Engineer: The target is the bacterial phosphoribosylformylglycinamidine synthase subunit PurS.

Its sequence: MRYNIRIAVERKKGVADPEGKTIFEALGRLGYEKVKSVRVAKLFDVVINAKNENEAKSVAEEISERVLSNPVIETFTILSISETGDGGNE

The starting antibody Fv: VH: EVQLVESGGGLVQPGGSLRLSCAASGFTISDYNIHWVRQAPGKGLEWVASILIGEDLISYADSVKGRFTISADTSKNTAYLQMNSLRAEDTAVYYCARGPYSLFLHYMDYWGQGTLVTVSS VL: DIQMTQSPSSLSASVGDRVTITCRASQSISYNLAWYQQKPGKAPKLLIYSVDKLQSGVPSRFSGSRSGTDFTLTISSLQPEDFATYYCQQFDVSNSITITFGQGTKVEIK

Modelled complex:
């Protein structure tokens, strides 16, 4: 079965967010002073072939920890797991 | 060692205001999400508001939007809930709770003891 | 908003029984669900987060699972200290944070 898994990867507290900082400073220079902060995270949509949801989740957790994130400076969160059915992406 | 202590509850008339405090010890509040959750007498739990203090990200339940304001003072390691235009249905024990520093993950690992707010004529 | 419907509303069980509590989401868009235990006059206590992850210090007789929009808390062998009300909690971040609790399940000892 095919599973679509949405995974967020974000920096831990105290870890620099240079992209968020650069965007925030640019917004200030453009006059958007009502914007108080910007923080960037990564979103991954992953398609996994698995026997069941539990297997799909296990694979997603493994790749999130080993590949999609650096666990020293980042954490991951599985946001959703859904079965895409036959030919979910043509 | 992780503690959250709510204060500021009491009796107030409809239309009145109250400010609740959530004093934290054993951790720094800017490293976590802080949540307010209420429980009407004999009823279940209802989420009220959340703040991710380090990012100044704030969310409210629809039932309190425009009436309640969540805030924090990091120098006092304390979160606040300013409650205005209070109604009888706001009568509840108000808990503050801590969750992980995340945009996406909002379970609540430590809770305070709660403070009772009674809105009555 | 996502609604969480717990069943049963209450149950009576004996020490040693296997107890199962179900929480059903109105939509299947979120994986993240937590379970809490609340004793009378006390604050809630986190048992399980992210469907099936056991909080530190929580006995291994507690477990969680998911099948589609149905989430289950299981107590494999009920103990006298498990006499409490149990709540599920779900959060949705599709627009902004929305946090929803189930209505609770009261577990009473026969």
């Amino acid at each position: 079965m095919r599973y679509n898994i949405r995974i967020a990867v974000e920096r831990k507290k105290g870890v620099a967010d240079p992209e968020g900082k650069t965007i925030f400073e640019a917004l200030g220079r453009l006059g958007y002073e009502k914007v108080k902060s910007v923080r960037v995270a990564k979103l991954f949509d992953v398609v996994i072939n698995a026997k069941n949801e539990n297997e799909a989740k296990s694979v997603a957790e493994e790749i999130s920890e080993r590949v999609l994130s650096n666990p020293v400076i980042e954490t991951f969160t599985i946001l959703s797991i859904s079965e895409t059915g036959d030919g979910g992406n043509e | 060692e992780v503690q959250l202590v709510e204060s500021g509850g009491g009796l107030v008339q409809p239309g009145g205001s109250l400010r609740l405090s959530c004093a934290a010890s054993g951790f720094t509040i800017s490293d976590y999400n802080i949540h307010w959750v209420r429980q009407a007498p004999g009823k279940g739990l209802e989420w009220v508001a959340s703040i991710l203090i380090g990012e100044d990200l704030i969310s409210y339940a629809d039932s309190v939007k425009g009436r309640f304001t969540i805030s924090a003072d990091t120098s006092k390691n304390t979160a606040y809930l300013q409650m205005n235009s209070l109604r009888a249905e706001d009568t509840a024990v108000y808990y503050c709770a801590r969750g992980p520093y995340s945009l996406f993950l909002h379970y609540m690992d430590y809770w305070g003891q709660g403070t009772l707010v009674t809105v009555s004529s | 908003d996502i609604q969480m419907t717990q069943s049963p509303s209450s149950l009576s069980a004996s020490v040693g029984d296997r107890v199962t509590i179900t929480c059903r989401a109105s939509q299947s868009i979120s994986y993240n669900l937590a379970w809490y235990q609340q004793k009378p006059g006390k604050a809630p206590k986190l048992l399980i987060y992210s469907v099936d992850k056991l909080q530190s210090g929580v006995p291994s007789r507690f477990s969680g699972s998911r099948s589609g929009t149905d989430f289950t808390l299981t107590i494999s062998s009920l103990q006298p200290e498990d006499f409490a009300t149990y709540y599920c909690q779900q959060f949705d971040v599709s627009n902004s944070i929305t946090i929803t609790f189930g209505q609770g399940t009261k577990v009473e000892i026969k």

Analyst: Every structure and every shift in binding here is a prediction, not a measurement.

Engineer: Numbering runs sequentially along each chain, with H: for heavy, L: for light and no prefix for the target. Step 1 changes H:Gly54 to Asp, H:Ser102 to His and L:Ser50 to Trp. H:Gly54 has no stable contact, H:Ser102 hydrogen-bonds to Glu10, and L:Ser50 grazes Lys57. Which is predicted to bind more tightly, this variant or the start?

Analyst: The start, by far, so it remains the working design. The variant has no reliable pose. Larger side chains may crowd the interface where the serines sat, but no single change can be blamed.

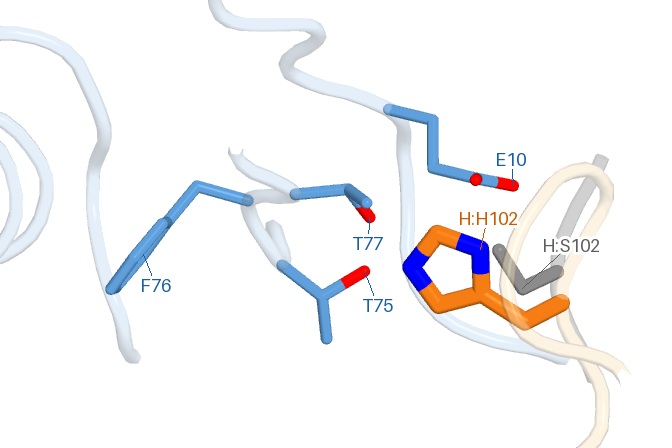
H:Ser102 to His, with the old side chain gray, the new one orange, and target Glu10, Thr75, Phe76 and Thr77 blue. In every panel, a dashed line is a polar contact in that particular model; the description keeps to bonds found in a majority of the models.

Engineer: Step 2 changes H:Tyr101 to Asp and H:Phe104 to Leu, both in CDR-H3. The tyrosine lies against Lys12, Lys13 and Arg39, hydrogen-bonding to the arginine. The phenylalanine covers Ala8, Glu10, Ala41, Thr77 and Leu79. Improvement or regression?

Analyst: A large predicted regression, with no trustworthy placement. Leucine may be unable to cover that patch as a flat ring does, though the aspartate could contribute too.

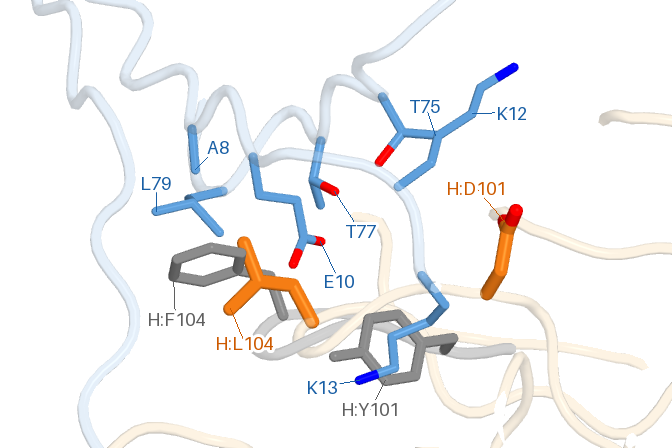
H:Phe104 to Leu and H:Tyr101 to Asp, with target Ala8, Glu10, Lys12, Lys13, Thr77 and Leu79.

Engineer: Step 3 pairs H:Ser102 to Tyr, at the Glu10 hydrogen bond, with H:Phe104 to Leu on that same patch. Should we consider it a downgrade?

Analyst: Yes, a severe predicted downgrade, and the pose is uncertain. Sharing the leucine with step 2 casts suspicion on losing the ring, without isolating it.

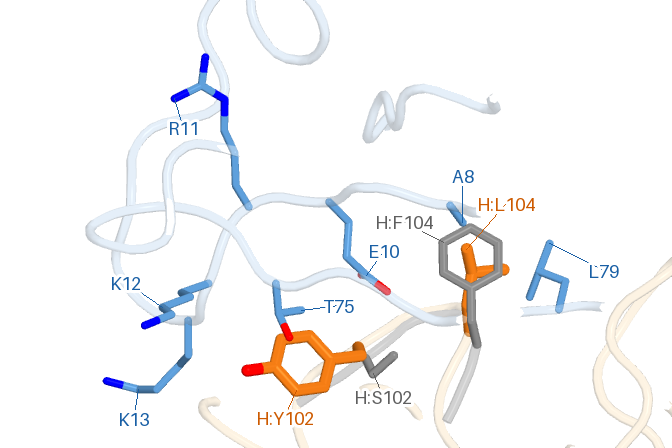
H:Phe104 to Leu and H:Ser102 to Tyr, with target Ala8, Glu10, Arg11 and Leu79.

Engineer: Step 4 changes H:Ser30 to Thr, H:Tyr101 to Asn and H:Leu105 to Val. The serine brushes Lys13, the tyrosine meets Lys12, Lys13 and Arg39, and the leucine rests on Thr77. Would I regret ordering it?

Analyst: Not really; predicted binding is about the same, and the working design stays. H:Asn101 keeps the Lys13 contact and Arg39 hydrogen bond, H:Val105 still reaches Thr77, and H:Thr30 holds nothing. L:Tyr31 gains a hydrogen bond to Glu53, while it and L:Asn32 lose contacts with Ile78 and Leu79. A ring seems dispensable at H:101.

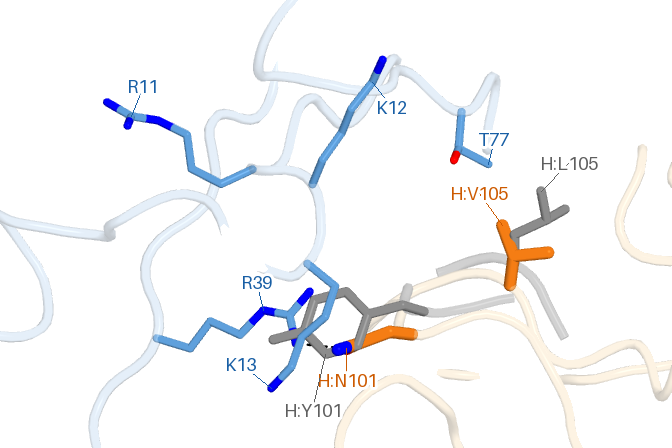
H:Tyr101 to Asn and H:Leu105 to Val, with target Lys12, Lys13, Arg39 and Thr77.

Engineer: Step 5 changes H:Ser30 to Tyr, beside Lys13, plus L:Tyr31 to Asn and L:Lys53 to His. L:Tyr31 sits against Lys57, Ile78 and Ile81, hydrogen-bonds to Lys57 and pairs backbones with Leu79. L:Lys53 forms a salt bridge with Glu61, close to the like-charged Lys57. Which binds more tightly in the predictions, variant or working design?

Analyst: The working design does. L:Asn31 retains only Ile78, neither L:His53 nor H:Tyr30 engages, and L:Asn32 loses its bond to the Ile78 backbone. Losing the tyrosine's broad packing is a plausible cause, perhaps alongside the missing salt bridge.

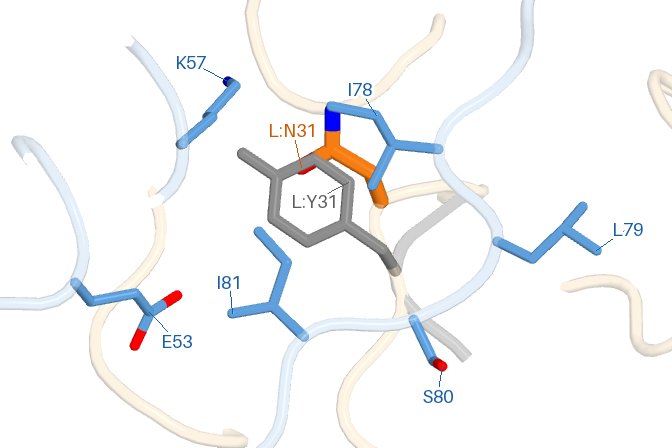
L:Tyr31 to Asn, with target Lys57, Ile78, Leu79 and Ile81.

Engineer: Step 6 changes H:Glu55 to Met and L:Ser30 to Thr. The glutamate, in CDR-H2, lies against Arg39 in a salt bridge, and the serine skims Leu79. Is that an improvement or a regression?

Analyst: Neither; it is predicted to perform on par and isn't kept. H:Met55 still leans on Arg39, H:Leu103 loses its contact there, and L:Thr30 skims Leu79. The salt bridge appears replaceable by packing.

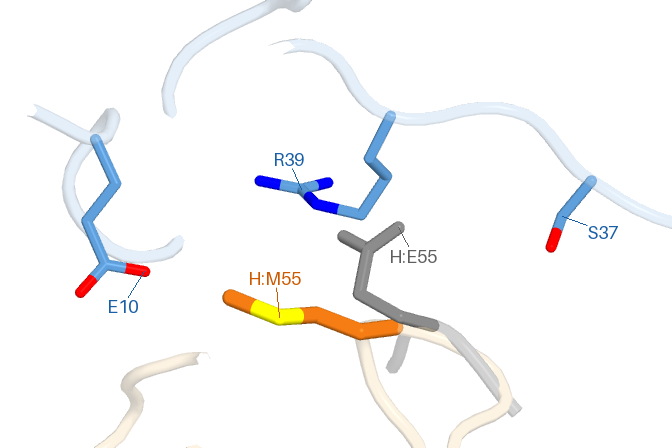
H:Glu55 to Met, with target Glu10, Ser37 and Arg39.

Engineer: Step 7 changes H:Gly54 to Asp and L:Ile29 to Val. The glycine has no lasting partner, and the isoleucine lightly touches Leu79 and Ser80. Does this count as a downgrade?

Analyst: No, a predicted upgrade, and both changes enter the working design. H:Asp54 forms a salt bridge with Lys13, while L:Val29 only brushes Leu79, Ser80 and Ile81. The new charge pair is the likelier explanation, though the two changes aren't separated.

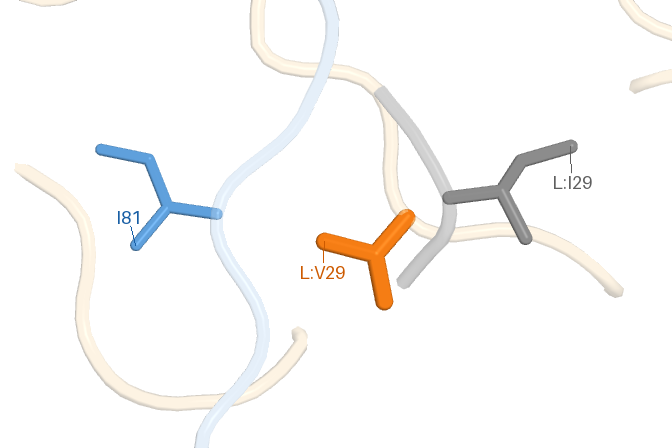
L:Ile29 to Val, with target Ile81.

Engineer: Step 8 changes H:Ile29 to Leu, H:Asp54 to Ser and L:Val93 to Tyr. Only the aspartate has a steady partner, Lys13. Is this an order I'd regret?

Analyst: Not really; expected binding holds level, so the working design stands. H:Ser54 loses the salt bridge and H:Leu29 makes no contact, but L:Tyr93 reaches Leu79, H:Asp31 pairs with Lys13 and H:Tyr101 meets Lys12. Those gains may offset the loss.

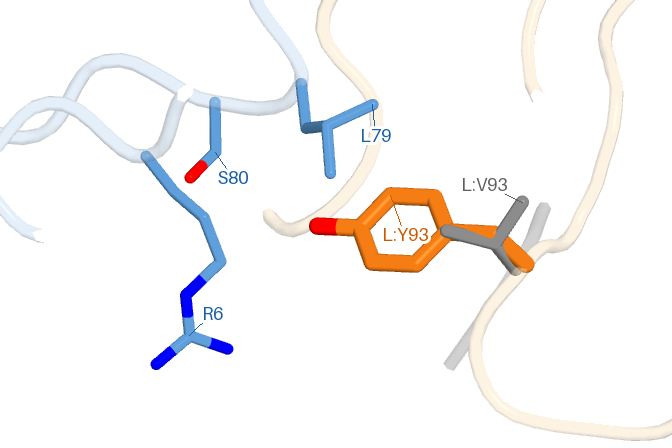
L:Val93 to Tyr, with target Arg6, Leu79 and Ser80.

Engineer: Step 9 changes H:Tyr101 to Asp, H:Phe104 to Asn and L:Asn32 to Glu. The tyrosine now rests on Lys13, the phenylalanine covers its patch around Ala8 and Leu79, and the asparagine grazes Thr77, Ile78 and Leu79. Which should bind more tightly, variant or working design?

Analyst: The working design, by a wide predicted margin. No dependable pose emerges. A small polar residue at H:104 probably suits that largely nonpolar patch poorly, though either new acid could also hurt.

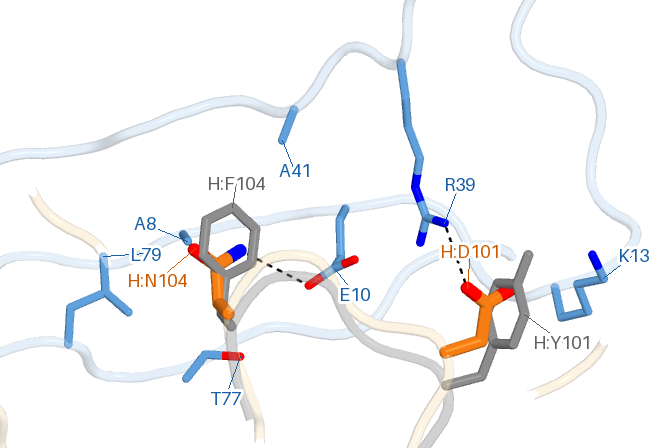
H:Phe104 to Asn and H:Tyr101 to Asp, with target Ala8, Lys13, Arg39, Ala41 and Leu79.

Engineer: Step 10 repeats H:Tyr101 to Asp and H:Phe104 to Leu on the current working design, where they touch Lys13 and the same patch. Improvement or regression?

Analyst: A large computed regression, with no credible pose. The changes from step 7 evidently don't rescue this pair.

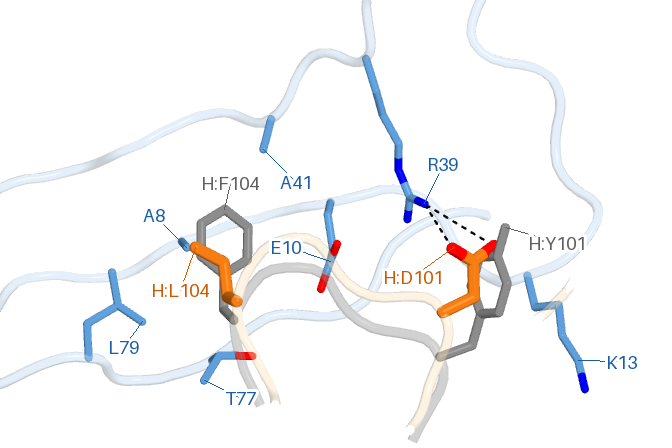
H:Phe104 to Leu and H:Tyr101 to Asp, with target Glu10, Lys13, Arg39, Thr77 and Leu79.

Engineer: Step 11 changes H:Glu55 to Asp, H:Asp56 to Tyr and, in CDR-L3, L:Val93 to Phe. The glutamate pairs with Arg39, and the others have no stable contact. Should I consider it a downgrade?

Analyst: No, a predicted upgrade, and all three carry forward. H:Asp55 keeps the Arg39 packing and salt bridge and adds a backbone hydrogen bond to Ser37. H:Tyr56 lies against Lys36, and L:Phe93 against Leu79. The rings plausibly widen the buried surface, but the credit can't be divided.

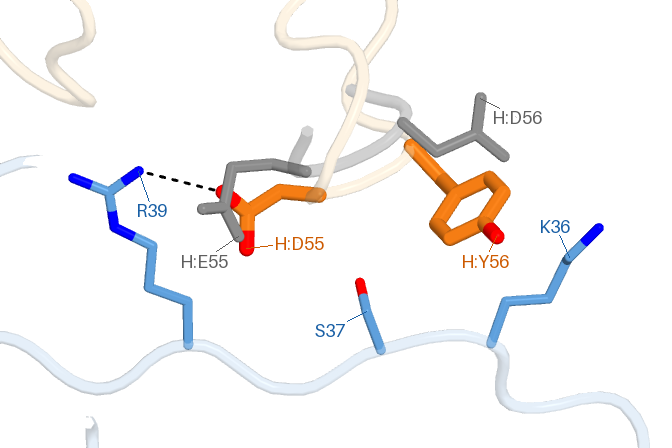
H:Glu55 to Asp and H:Asp56 to Tyr, with target Lys36, Ser37 and Arg39.

Engineer: Step 12 changes H:Phe104 to Tyr, on the patch around Ala8, and L:Val29 to Asn, where valine just reaches Leu79. Would I regret ordering that?

Analyst: Not really; modelled binding is similar, and neither is adopted. H:Tyr104 covers the same residues, suggesting that an aromatic ring is what the patch needs. L:Asn29 pairs backbones with Ile81, while H:Leu103 loses Arg39 and L:Asn32 loses its Ile78 bond.

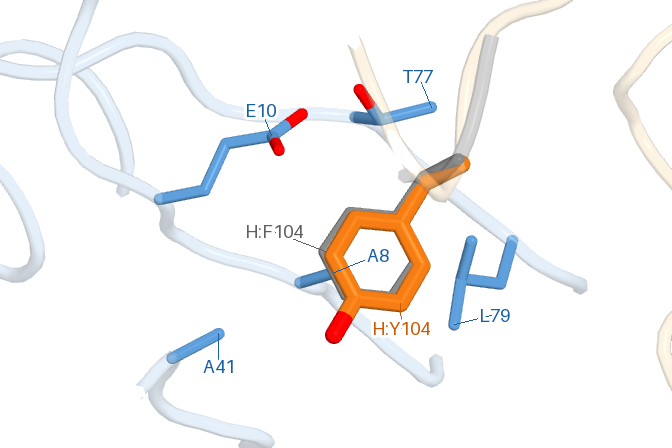
H:Phe104 to Tyr, with target Ala8, Glu10, Ala41, Thr77 and Leu79.

Engineer: Step 13 changes H:Tyr101 to Phe and L:Lys53 to Gln. The tyrosine contacts Lys13 and Arg39, and the lysine pairs with Glu61 near Lys57. Which is the tighter binder, this or the working design?

Analyst: Neither; the predictions look equivalent, so nothing carries forward. H:Phe101 keeps both contacts, L:Gln53 disengages, and H:Asp31 replaces H:Asp54 in packing against Lys13. The hydroxyl seems unnecessary, and relief from Lys57 repulsion may balance the lost salt bridge.

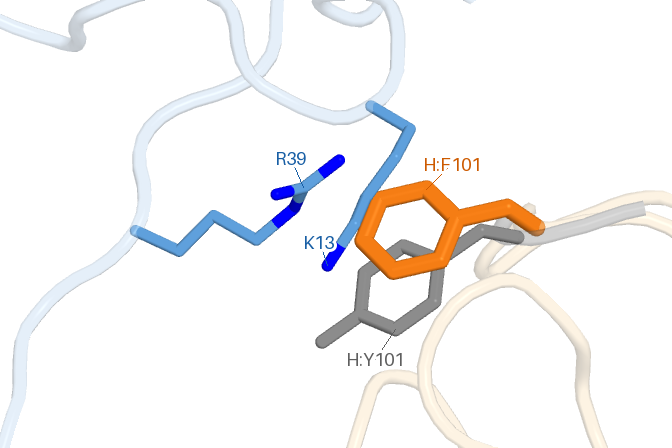
H:Tyr101 to Phe, with target Lys13 and Arg39.

Engineer: Step 14 changes H:Tyr101 to Glu, H:His106 to Tyr and L:Ile97 to Pro. Only H:Tyr101 steadily touches the target, at Lys13 and Arg39. Is it an improvement or a regression?

Analyst: A predicted improvement, and it becomes the working design. H:Glu101 forms salt bridges with Arg11 and Arg39 and still rests on Lys13. H:Tyr106 and L:Pro97 make no lasting contact. Packing on Lys13 passes from H:Asp54 to H:Asp31, and the hydrogen bonds from L:Tyr31 to Lys57 and L:Asn32 to Ile78 go. Matching those arginines with an acid probably helps, although the other changes could act through loop shape.

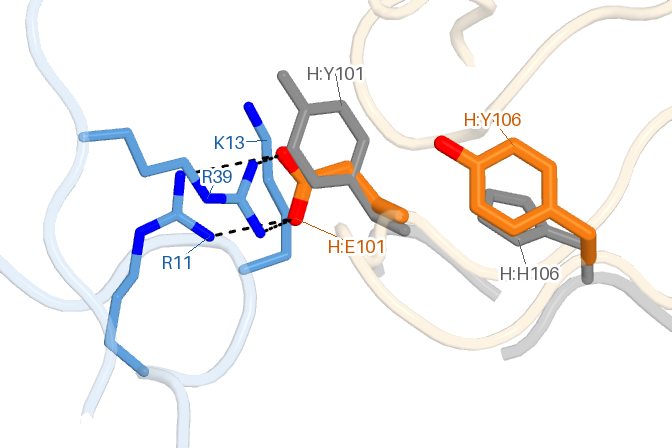
H:Tyr101 to Glu and H:His106 to Tyr, with target Arg11, Lys13 and Arg39.

Engineer: Step 15 changes H:Leu103 to Pro, L:Ser30 to Gly and L:Tyr31 to Phe. The leucine touches Arg39 and bonds to Glu10 through its backbone, and the serine grazes Leu79. The tyrosine hydrogen-bonds to Glu53, pairs backbones with Leu79 and lies against Lys57, Ile78 and Ile81. Is this a downgrade?

Analyst: Yes, a steep predicted one, leaving no reliable pose. Proline lacks an amide hydrogen and constrains the backbone, so it may break the Glu10 bond. The light-chain changes could add to the damage.

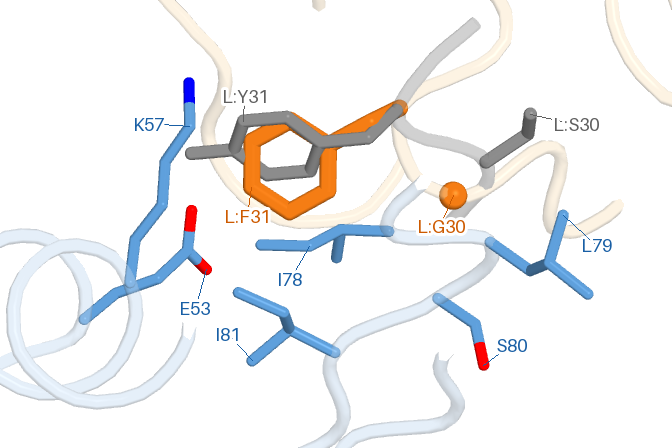
L:Tyr31 to Phe and L:Ser30 to Gly, with target Glu53, Lys57, Ile78, Leu79 and Ile81.

Engineer: Step 16 changes H:Phe104 to Arg and L:Phe93 to Leu. The first still covers its patch, and the second now only brushes Leu79. Would I regret this order?

Analyst: Probably; predicted binding gets far worse, and the placement is unresolved. Putting a flexible, charged side chain on that mostly nonpolar surface is the likelier problem, though it isn't tested alone.

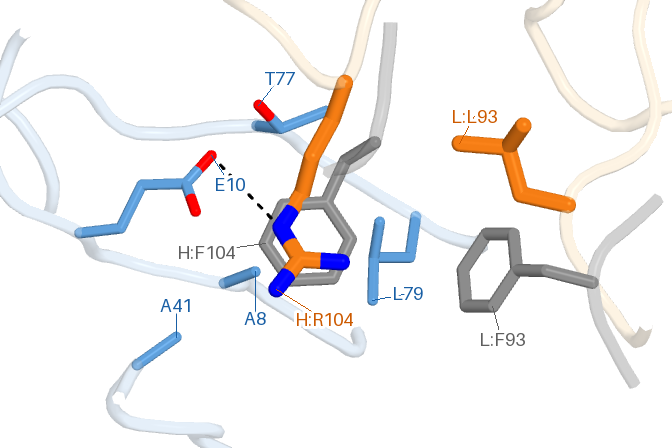
H:Phe104 to Arg and L:Phe93 to Leu, with target Ala8, Glu10, Ala41, Thr77 and Leu79.

Engineer: Which design comes out best?

Analyst: The one from step 14, which also carries the changes from steps 7 and 11. It is predicted to bind far better than the start, with moderate confidence in its interface.

Its sequence: VH: EVQLVESGGGLVQPGGSLRLSCAASGFTISDYNIHWVRQAPGKGLEWVASILIDDYLISYADSVKGRFTISADTSKNTAYLQMNSLRAEDTAVYYCARGPESLFLYYMDYWGQGTLVTVSS VL: DIQMTQSPSSLSASVGDRVTITCRASQSVSYNLAWYQQKPGKAPKLLIYSVDKLQSGVPSRFSGSRSGTDFTLTISSLQPEDFATYYCQQFDFSNSPTITFGQGTKVEIK

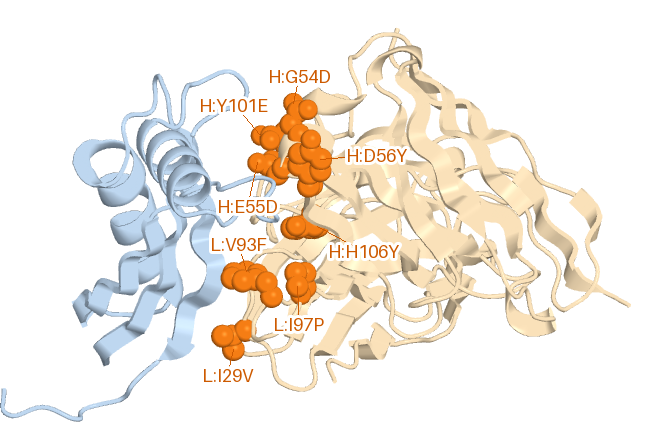
The whole final complex, with the target pale blue, the binder pale orange and the side chains that differ from the start as orange spheres.

Engineer: What does this target want from a binder?

Analyst: The predictions favor an aromatic ring, Phe or Tyr, at H:104 over Ala8, Glu10, Ala41, Thr77 and Leu79. Beside it, H:Ser102 and the H:Leu103 backbone hold Glu10, and Leu or Val at H:105 covers Thr77.

They also favor acids facing the basic residues: H:Glu101 for Arg11 and Arg39, and H:Asp55 for Arg39, though both positions tolerate some neutral side chains. H:Asp54 is retained, but its Lys13 salt bridge doesn't persist in the final model. H:Tyr56 adds packing against Lys36. On the light chain, L:Tyr31 lies along the strand from Ile78 to Ile81, while L:Asp52, L:Lys53 and L:Arg66 pair with Lys57, Glu61 and Glu53, respectively.

The predictions argue against Leu, Asn or Arg at H:104, bulky rings at H:102, proline at H:103 and shrinking L:Tyr31 to Asn. Each warning comes from combined changes, and Asp at H:101 can't be judged, because it always accompanies loss of the H:104 ring.